The target is the glutamine amidotransferase type-1 domain of CTP synthase from Chlorobium phaeovibrioides.

Target sequence: TIVVCGKYTEYPDAYKSILEAFIHAGASNDVKVHVRLIGAEAAENEAYDFARELEGVHGILVAPGFGDRGIEGKVAFIRYAREQGIPFFGICLGMQCASVEFARNVCNLAEANSTEFNKRARYPVIDLMEQQKKVKEKGGTMRLGSYPCIIKEGTKANEVYGKFLINERHRHRFEFNNAYRETFEEHGMVFSGTSPNGELVEIIEIKDHPWFVAVQFHPELKSRVQAVHPLFHGFVGAAKSYAAV

Starting binder sequence: GERRRRGPEEIQRLMDEFFDKMWRRVMAFLRAMRRAGGEEQARLRAEWERQLARLVDRFMAQLAEAFRRAAQ

The two are predicted to dock like this:
Amino acid sequence: TIVVCGKYTEYPDAYKSILEAFIHAGASNDVKVHVRLIGAEAAENEAYDFARELEGVHGILVAPGFGDRGIEGKVAFIRYAREQGIPFFGICLGMQCASVEFARNVCNLAEANSTEFNKRARYPVIDLMEQQKKVKEKGGTMRLGSYPCIIKEGTKANEVYGKFLINERHRHRFEFNNAYRETFEEHGMVFSGTSPNGELVEIIEIKDHPWFVAVQFHPELKSRVQAVHPLFHGFVGAAKSYAAV
Amino acid sequence: GERRRRGPEEIQRLMDEFFDKMWRRVMAFLRAMRRAGGEEQARLRAEWERQLARLVDRFMAQLAEAFRRAAQ
């Protein structure tokens, strides 16, 4: 039996789609999926024992969310998954937190952050694009709806999707800051998906990890029982393989 | 806290029951779809979608209430 752990960080409607996607991915992998919900704030306590609390966990998902509640806890869970080789799937805010974690702990950019959470971050690895900074109206800068993504050959994203052009739904305003892209690549980050012109990062992976994938978009909104979303299928498959070791 | 002790157990119980039920229903649906022709498949898919929506909505309400109790 596979245990998949996710962070509850949003209103039930967004979470609903994620749970439905796990049902689909369980069926497509021929396994029962057991989901544990763990609040991110718990990991902000220095006494939190990850090994004990996550015993029997075969995969960690950091879910979408808005606002700054539990951000440091999410970063801590991501660090544990990265360092322990536990399959990891980050969605929207989960990708942003994974970028912050990588910057801090792998790239040695202490205090790296998203400008959504700290407007004066020393290392703003997640930020509004330069064009967005000139527009203060909220609706004019949000990516909402379906957007194309180009997938790089030879990546886990390419393997699970089986193609190079996909369309996924977005609901966010902040993006990966390309000023840090070279630094991240030098330390082992793979930018496996981008907008067609290359300017917006959509999918990240860690090269030397069994399965670490995070996306800026919301794959859970496209999953169906007979058309399971490739990322959820791949994640549950990785968790299944992790459980067998 | 003591007032949080029963919350995690209730939440996990609800999760386990939901996924067990849904696993059985998804597998039954997929078996039925493999046997069905085009028009029957469309009918089965529509029925599945209604069933899934109802069960998920009920579960999400139970989960939300369990989270509220755990926060008290």
């Amino acid at each position: 039996t596979i245990v998949v752990c996710g962070k509850y960080t949003e209103y039930p409607d967004a979470y609903k789609s994620i749970l439905e996607a796990f049902i689909h991915a369980g069926a497509s992998n021929d396994v029962k999926v057991h989901v544990r919900l763990i609040g991110a704030e718990a990991a902000e306590n220095e006494a939190y024992d990850f090994a004990r609390e996550l015993e029997g966990v075969h995969g960690i998902l950091v879910a979408p969310g808005f606002g700054d509640r539990g951000i440091e806890g999410k970063v801590a869970f991501i660090r544990y998954a990265r360092e322990q080789g536990i399959p990891f799937f980050g969605i929207c805010l989960g990708m942003q937190c994974a970028s912050v974690e990588f910057a801090r702990n792998v790239c040695n950019l202490a205090e790296a952050n998203s400008t959504e959470f700290n407007k004066r971050a020393r290392y703003p690895v997640i930020d509004l694009m330069e064009q967005q900074k000139k527009v203060k109206e909220k609706g004019g800068t949000m990516r909402l709806g379906s957007y194309p993504c180009i997938i790089k050959e030879g990546t886990k994203a390419n393997e699970v999707y089986g193609k190079f052009l996909i369309n996924e739904r977005h609901r966010h305003r902040f993006e990966f800051n390309n000023a840090y892209r070279e630094t991240f690549e030098e330390h082992g980050m793979v930018f496996s998906g981008t907008s067609p012109n290359g300017e917006l990062v959509e999918i990240i992976e860690i090269k030397d990890h069994p399965w670490f994938v995070a996306v800026q978009f919301h794959p859970e909104l496209k999953s169906r029982v007979q058309a399971v979303h490739p990322l959820f299928h791949g994640f549950v498959g990785a968790a299944k393989s992790y459980a067998a070791v | 806290g003591e007032r949080r002790r029963r919350g995690p157990e209730e939440i996990q119980r609800l999760m386990d029951e939901f996924f067990d039920k849904m696993w059985r229903r998804v597998m039954a649906f997929l078996r039925a779809m493999r046997r069905a022709g085009g028009e029957e498949q469309a009918r089965l898919r529509a029925e599945w979608e209604r069933q899934l929506a109802r069960l998920v909505d009920r579960f999400m309400a139970q989960l939300a209430e369990a989270f509220r109790r755990a926060a008290q």

All structures and binding changes described here are computational predictions, not laboratory measurements.

## Variant 1: position 67

Relative to the starting binder, p.Phe67Gln is predicted to be neutral for binding. In the binder's second helix, Phe67 rests against target Tyr8 and Leu37. Glutamine gives up Leu37, but touches target Tyr8 and Thr9 and hydrogen-bonds to the tyrosine. The polar contact may offset the lost hydrophobic one. The starting binder remains the current lead.

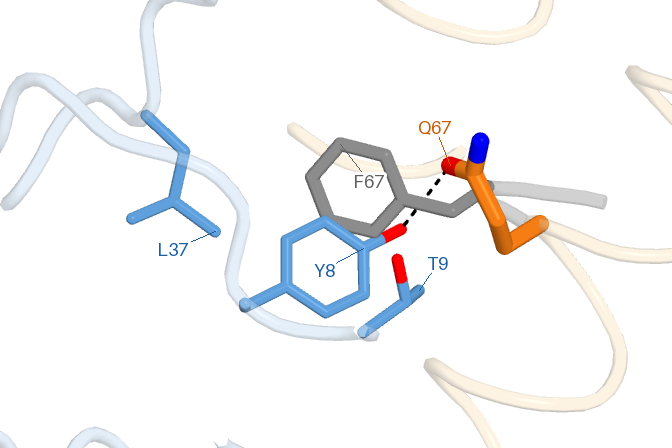
The p.Phe67Gln site, with the old side chain in gray, the new one in orange, and target Tyr8, Thr9 and Leu37 in blue. In every panel, a dashed line is a polar contact in that particular model; only those that persist from model to model count as bonds in the text.

## Variant 2: position 26

For p.Val26Tyr, predicted binding is probably lower. Val26, in the first helix, lies against target Ile23 and Ala27, and tyrosine adds His24. However, the binder shifts, and its Phe18, Trp23 and Phe29 each lose a contact, suggesting that the ring is too bulky here. Valine stays.

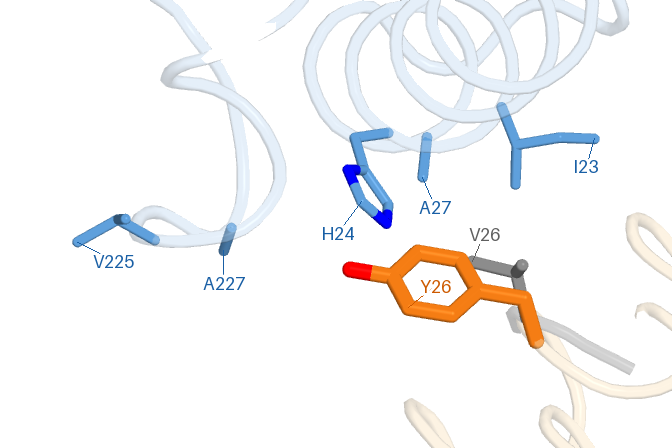
The p.Val26Tyr site with target Ile23, His24, Ala27 and Val225.

## Variant 3: position 56

In the prediction, p.Val56His seems not to matter for binding. Both side chains reach from the second helix to target Lys16 and Glu20, and histidine adds a hydrogen bond to Glu20. Elsewhere, the binder's first helix gains some contacts and loses others, which may leave no net benefit. The current lead is unchanged.

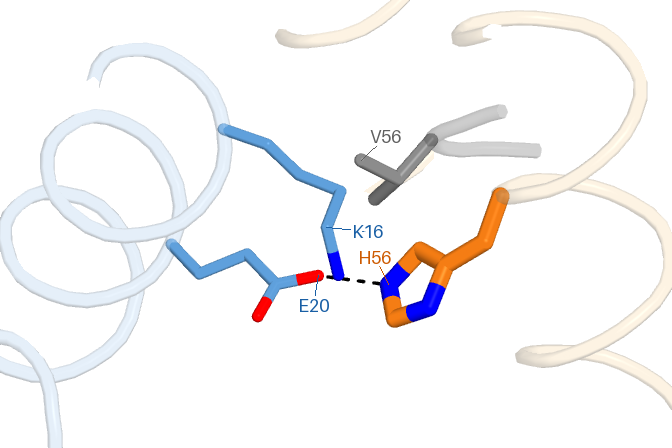
The p.Val56His site with target Lys16 and Glu20.

## Variant 4: positions 4, 15 and 67

Where p.Arg4Glu, p.Met15Gly and p.Phe67Gln are made together, predicted affinity climbs. In the first helix, position 4 has no steady target contact before or after, while Gly15 gives up methionine's packing against target Val35 and Leu37. Binder Gln67 again hydrogen-bonds to target Tyr8, and binder Asp16, Phe19 and Asp20 gain contacts with target His34.

Removing the methionine may let the helix settle differently against this target strand. Still, p.Phe67Gln alone is neutral and the other two mutations are not isolated, so none can take the credit. All three pass into the new current lead.

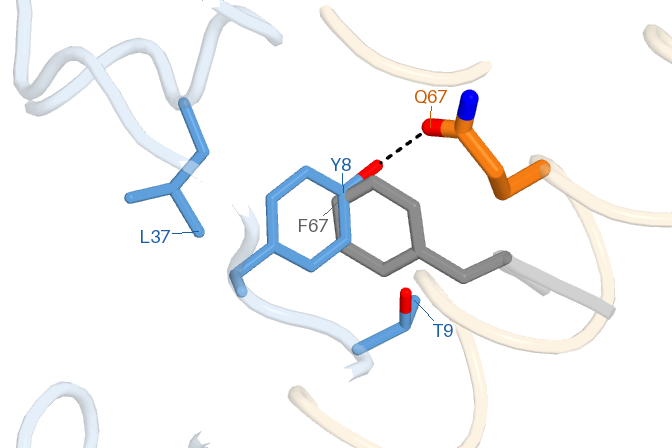
The p.Phe67Gln site in the triple variant, with target Tyr8, Thr9 and Leu37.

## Variant 5: positions 16, 27 and 48

The variant combining p.Asp16His, p.Met27Asn and p.Trp48Phe is expected to bind less avidly than the current lead. In the first helix, His16 still touches target His34, but the hydrogen bonds to it from binder positions 16 and 20 disappear. Position 27 only grazes target Asp30 either way. In the second helix, Phe48 exchanges faint contacts with target Ile23 and His24 for packing against Val225. The lost hydrogen bonds are a plausible, unproven cause, and the set is dropped.

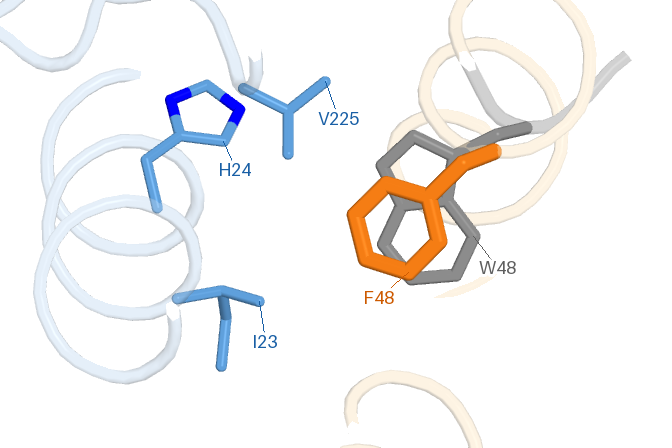
The p.Trp48Phe site with target Ile23, His24 and Val225.

## Variant 6: position 52

Relative to the current lead, p.Leu52Arg is predicted to be highly beneficial for binding. Leu52, in the second helix, lies against target Glu20 and His24, offering the acid no polar partner. Arginine forms a salt bridge with Glu20, which apparently outweighs its closeness to the positive charge of target Lys16.

The binder also shifts. Its Asp16 and Phe19 leave target His34, its Gln12 hydrogen-bonds to the backbone of target Val35 and Leu37, and its Phe18 meets target Lys16. The gain may reflect both the new pairing and this repositioning. The variant becomes the current lead.

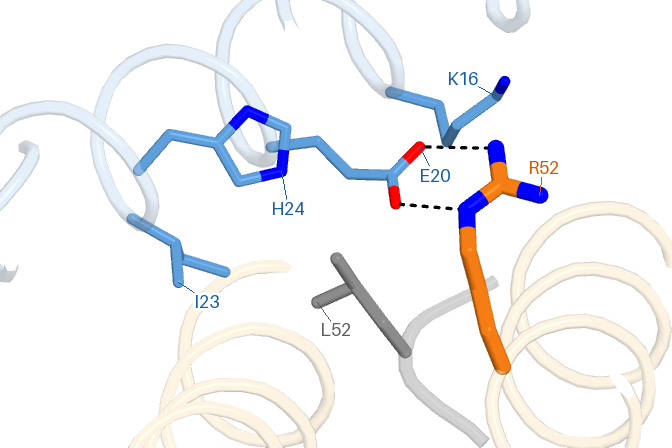
The p.Leu52Arg site with target Lys16, Glu20, Ile23 and His24.

## Variant 7: position 8

For p.Pro8Leu, computed binding is slightly higher. Pro8, early in the first helix, only brushes target Tyr8. Leucine packs against target Tyr8 and Leu37, and binder Ile11 now reaches Leu37 too. Fuller coverage of this hydrophobic patch probably explains the small gain, and Leu8 joins the current lead.

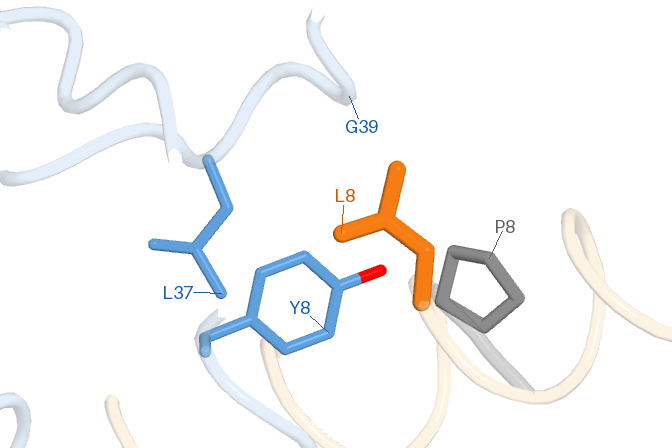
The p.Pro8Leu site with target Tyr8, Leu37 and Gly39.

## Variant 8: position 22

The mutation p.Met22Gln appears to make little difference to modelled binding. Glutamine preserves this first-helix position's contact with target Ile23 and adds a hydrogen bond to Glu20. That acid already pairs with binder Arg52, so a second partner may add little. Methionine is retained.

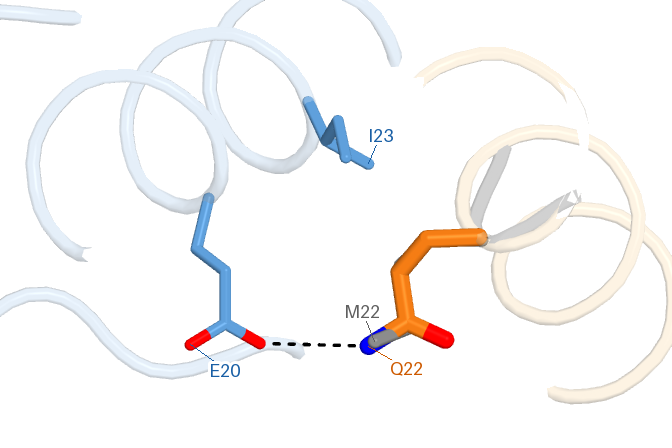
The p.Met22Gln site with target Glu20 and Ile23.

## Variant 9: position 18

With p.Phe18Tyr, predicted affinity is preserved. Either ring extends from the first helix to lie across target Lys16, Leu19 and Glu20. The tyrosine hydroxyl hydrogen-bonds to Glu20, but once more an extra partner for this acid brings no evident advantage. The current lead keeps Phe18.

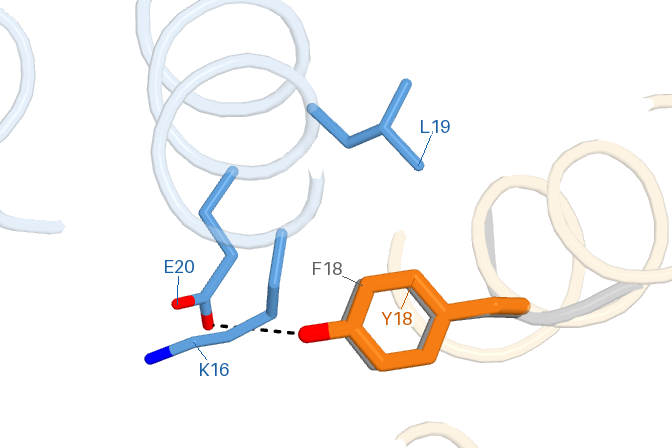
The p.Phe18Tyr site with target Lys16, Leu19 and Glu20.

## Variant 10: positions 11, 19 and 52

The variant carrying p.Ile11Phe, p.Phe19Met and p.Arg52Glu is predicted to bind less tightly than the current lead. In the first helix, Phe11 trades target Leu37 for Thr9 and Pro12, while Met19 loses phenylalanine's contacts with target Phe22 and Val33. Binder Glu52 replaces the salt bridge with a negative charge beside target Glu20. Repulsion is a reasonable explanation, although this variant cannot separate the three effects. None of the mutations is kept.

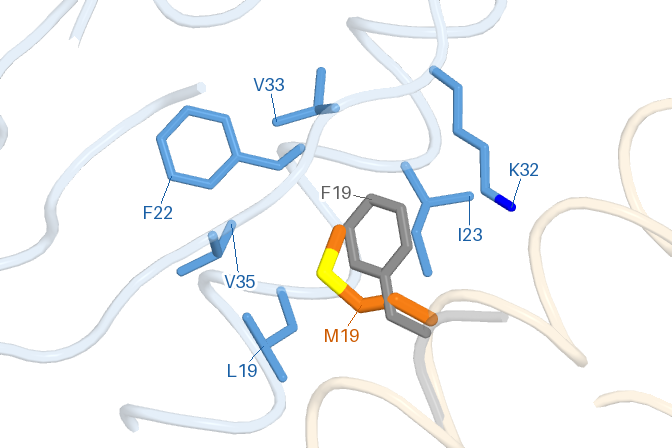
The p.Phe19Met site in the triple variant, with target Leu19, Phe22, Ile23, Val33 and Val35.

## Variant 11: positions 18, 20 and 45

Together, p.Phe18Lys, p.Asp20Glu and p.Arg45His are predicted to be severely detrimental to binding. Binder Lys18 keeps target Leu19 but loses the ring's contacts with Lys16 and Glu20. The other changes look milder: first-helix Glu20 maintains the salt bridge to target Lys32, and second-helix His45 retains a hydrogen bond to target Gln226 while adding one to Arg224. Lost aromatic packing is therefore the main suspect, though it is not isolated. The current lead stands.

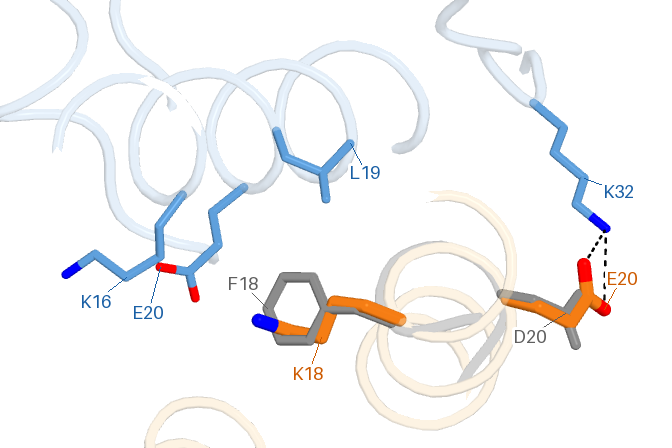
The p.Phe18Lys and p.Asp20Glu sites with target Lys16, Leu19, Glu20 and Lys32.

## Variant 12: position 52

For p.Arg52His, modelled binding holds steady. Histidine replaces the salt bridge to target Glu20 with a hydrogen bond and packing, and avoids arginine's like-charge encounter with target Lys16. This suggests that a direct polar contact with Glu20 matters more than a full positive charge. Arginine remains in the current lead.

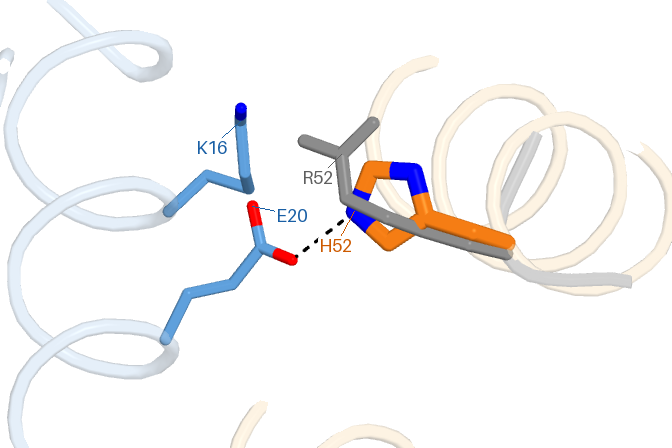
The p.Arg52His site with target Lys16 and Glu20.

## Variant 13: position 63

The mutation p.Leu63Ile seems to leave predicted binding unaffected. Leu63, in the second helix, touches target Pro12 and Tyr15, whereas isoleucine reaches only Pro12. The site apparently tolerates a differently branched hydrophobic residue of the same size. The change is not carried forward.

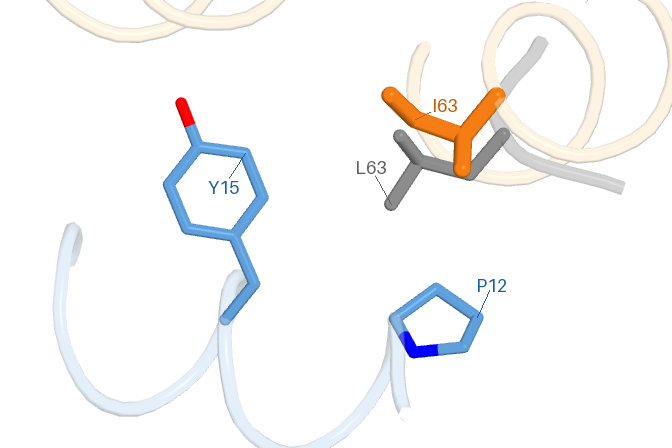
The p.Leu63Ile site with target Pro12 and Tyr15.

## Variant 14: position 52

Where p.Arg52Lys is made, computed affinity slips slightly. Lysine keeps the positive charge but scarcely reaches target Glu20, and the salt bridge is lost. Arginine and histidine both bond to that acid, so the placement of the polar group seems to count for more than charge alone. Arg52 stays.

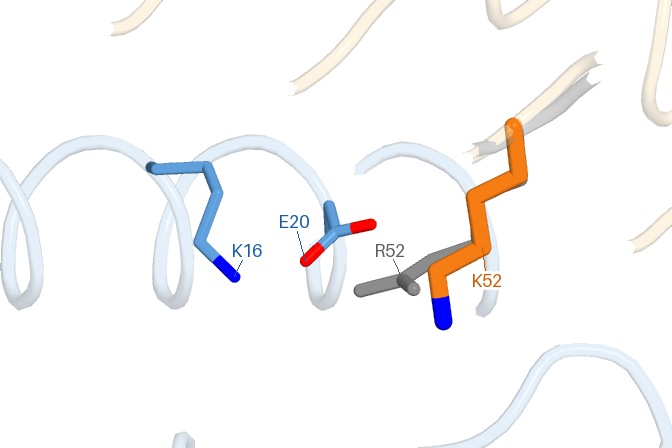
The p.Arg52Lys site with target Lys16 and Glu20.

## Variant 15: position 23

The p.Trp23Leu variant is expected to bind less avidly than the current lead. From the first helix, Trp23 spreads over target Gly26 and Ala27 and the adjoining loop residues Val31 and Lys32. Leucine loses all of these and touches target Ile23 instead. It is hydrophobic but probably too small to cover the same surface, and tryptophan is retained.

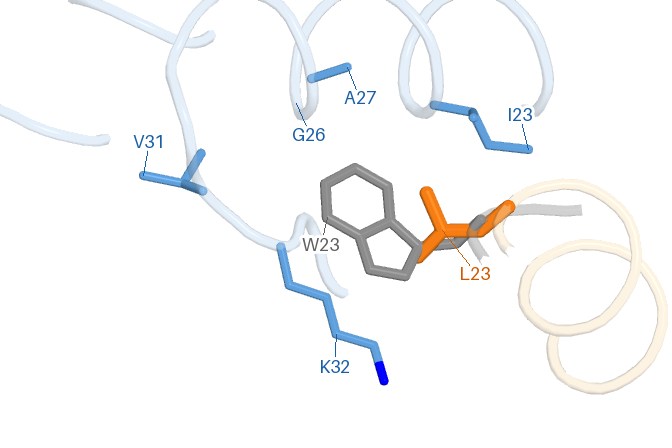
The p.Trp23Leu site with target Ile23, Gly26, Ala27, Val31 and Lys32.

## Variant 16: position 19

On its own, p.Phe19Met is predicted to be neutral for binding. Methionine loses target Phe22 and Val33 but keeps Leu19, Ile23 and Val35, so a flexible hydrophobic chain appears sufficient. The decline in variant 10 thus more likely comes from its other mutations or from the combination. The current lead keeps phenylalanine.

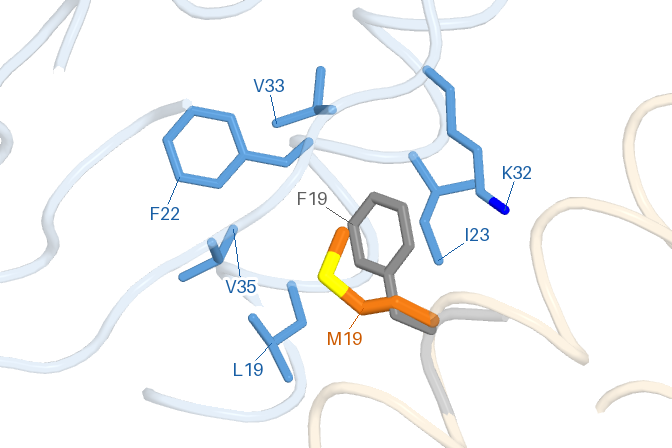
The p.Phe19Met site with target Leu19, Phe22, Ile23, Val33 and Val35.

## Variant 17: position 59

For p.Phe59Glu, predicted binding is far lower. Phe59, in the second helix, nestles against target Tyr15, Lys16 and Leu19. Glutamate makes no lasting target contact, even with the lysine. The likely cost is the loss of a ring that covers nonpolar surface, where a carboxylate is expensive to bury. The mutation is discarded.

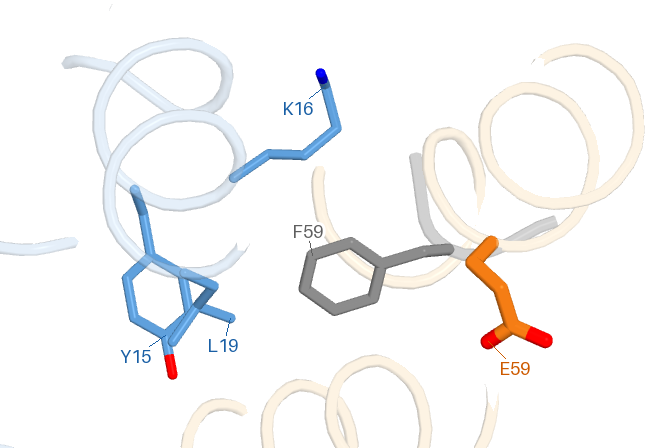
The p.Phe59Glu site with target Tyr15, Lys16 and Leu19.

## Variant 18: position 8

The mutation p.Leu8Tyr seems to hurt predicted binding, though with some doubt. Tyrosine keeps leucine's contacts with target Tyr8 and Leu37, reaches Gly39, and adds a backbone hydrogen bond to target Tyr8. These contacts do not explain a decline. Leucine stays.

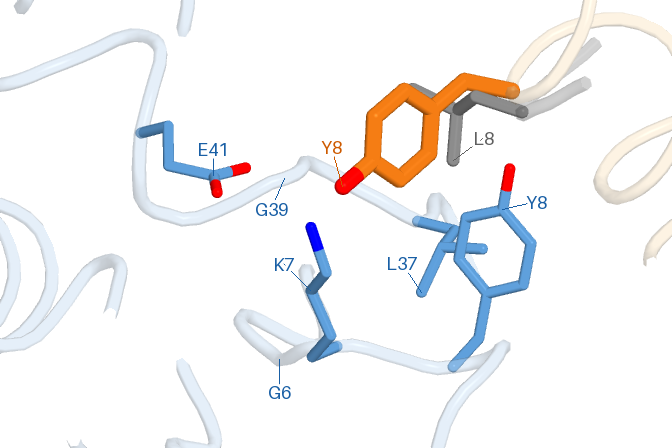
The p.Leu8Tyr site with target Tyr8, Leu37, Gly39 and nearby residues.

## The resulting design

The best design overall is variant 7, which carries p.Arg4Glu, p.Pro8Leu, p.Met15Gly, p.Leu52Arg and p.Phe67Gln. It is predicted to bind far better than the starting binder, with moderate confidence in the modelled interface.

Final binder sequence: GERERRGLEEIQRLGDEFFDKMWRRVMAFLRAMRRAGGEEQARLRAEWERQRARLVDRFMAQLAEAQRRAAQ

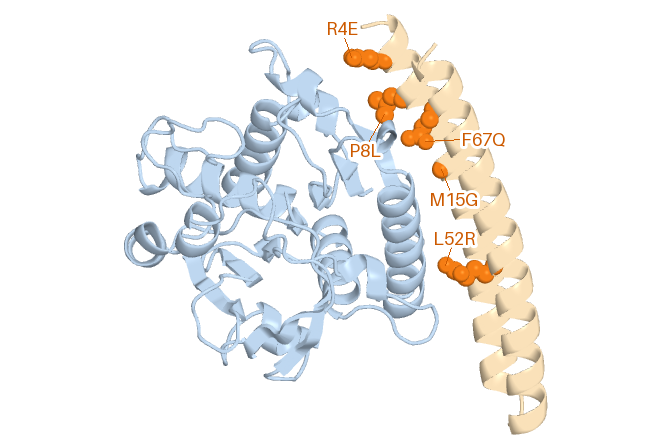
The final complex, with the target in pale blue, the binder in pale orange, and side chains that differ from the start as orange spheres.

The predictions favor a binder that lays large hydrophobic side chains along the target's helical surface from Tyr15 to Ala27. The clearest cases are binder Phe59 and Trp23. Binder position 18 accepts phenylalanine or tyrosine, position 19 phenylalanine or methionine, and position 63 leucine or isoleucine. Leucine at position 8 adds a little by covering target Tyr8 and Leu37.

They also favor a direct polar partner for target Glu20 at binder position 52, with arginine and histidine about equal and lysine slightly behind. Hydrogen bonds to that acid from positions 18, 22 or 56 bring no clear gain. In the final model, binder Gln12 also bonds to the target's strand backbone, Asp20 to target Lys32, and Arg45 to target Gln226, though none is tested alone. Binder Glu4, Gly15 and Gln67 are favored only as a set.

The binder changes that the predictions disfavor are glutamate at position 59, leucine at 23 or 52, and probably a bulky tyrosine at 8 or 26. Lysine at 18 and glutamate at 52 also look best avoided, although the evidence against them comes only from combined mutations.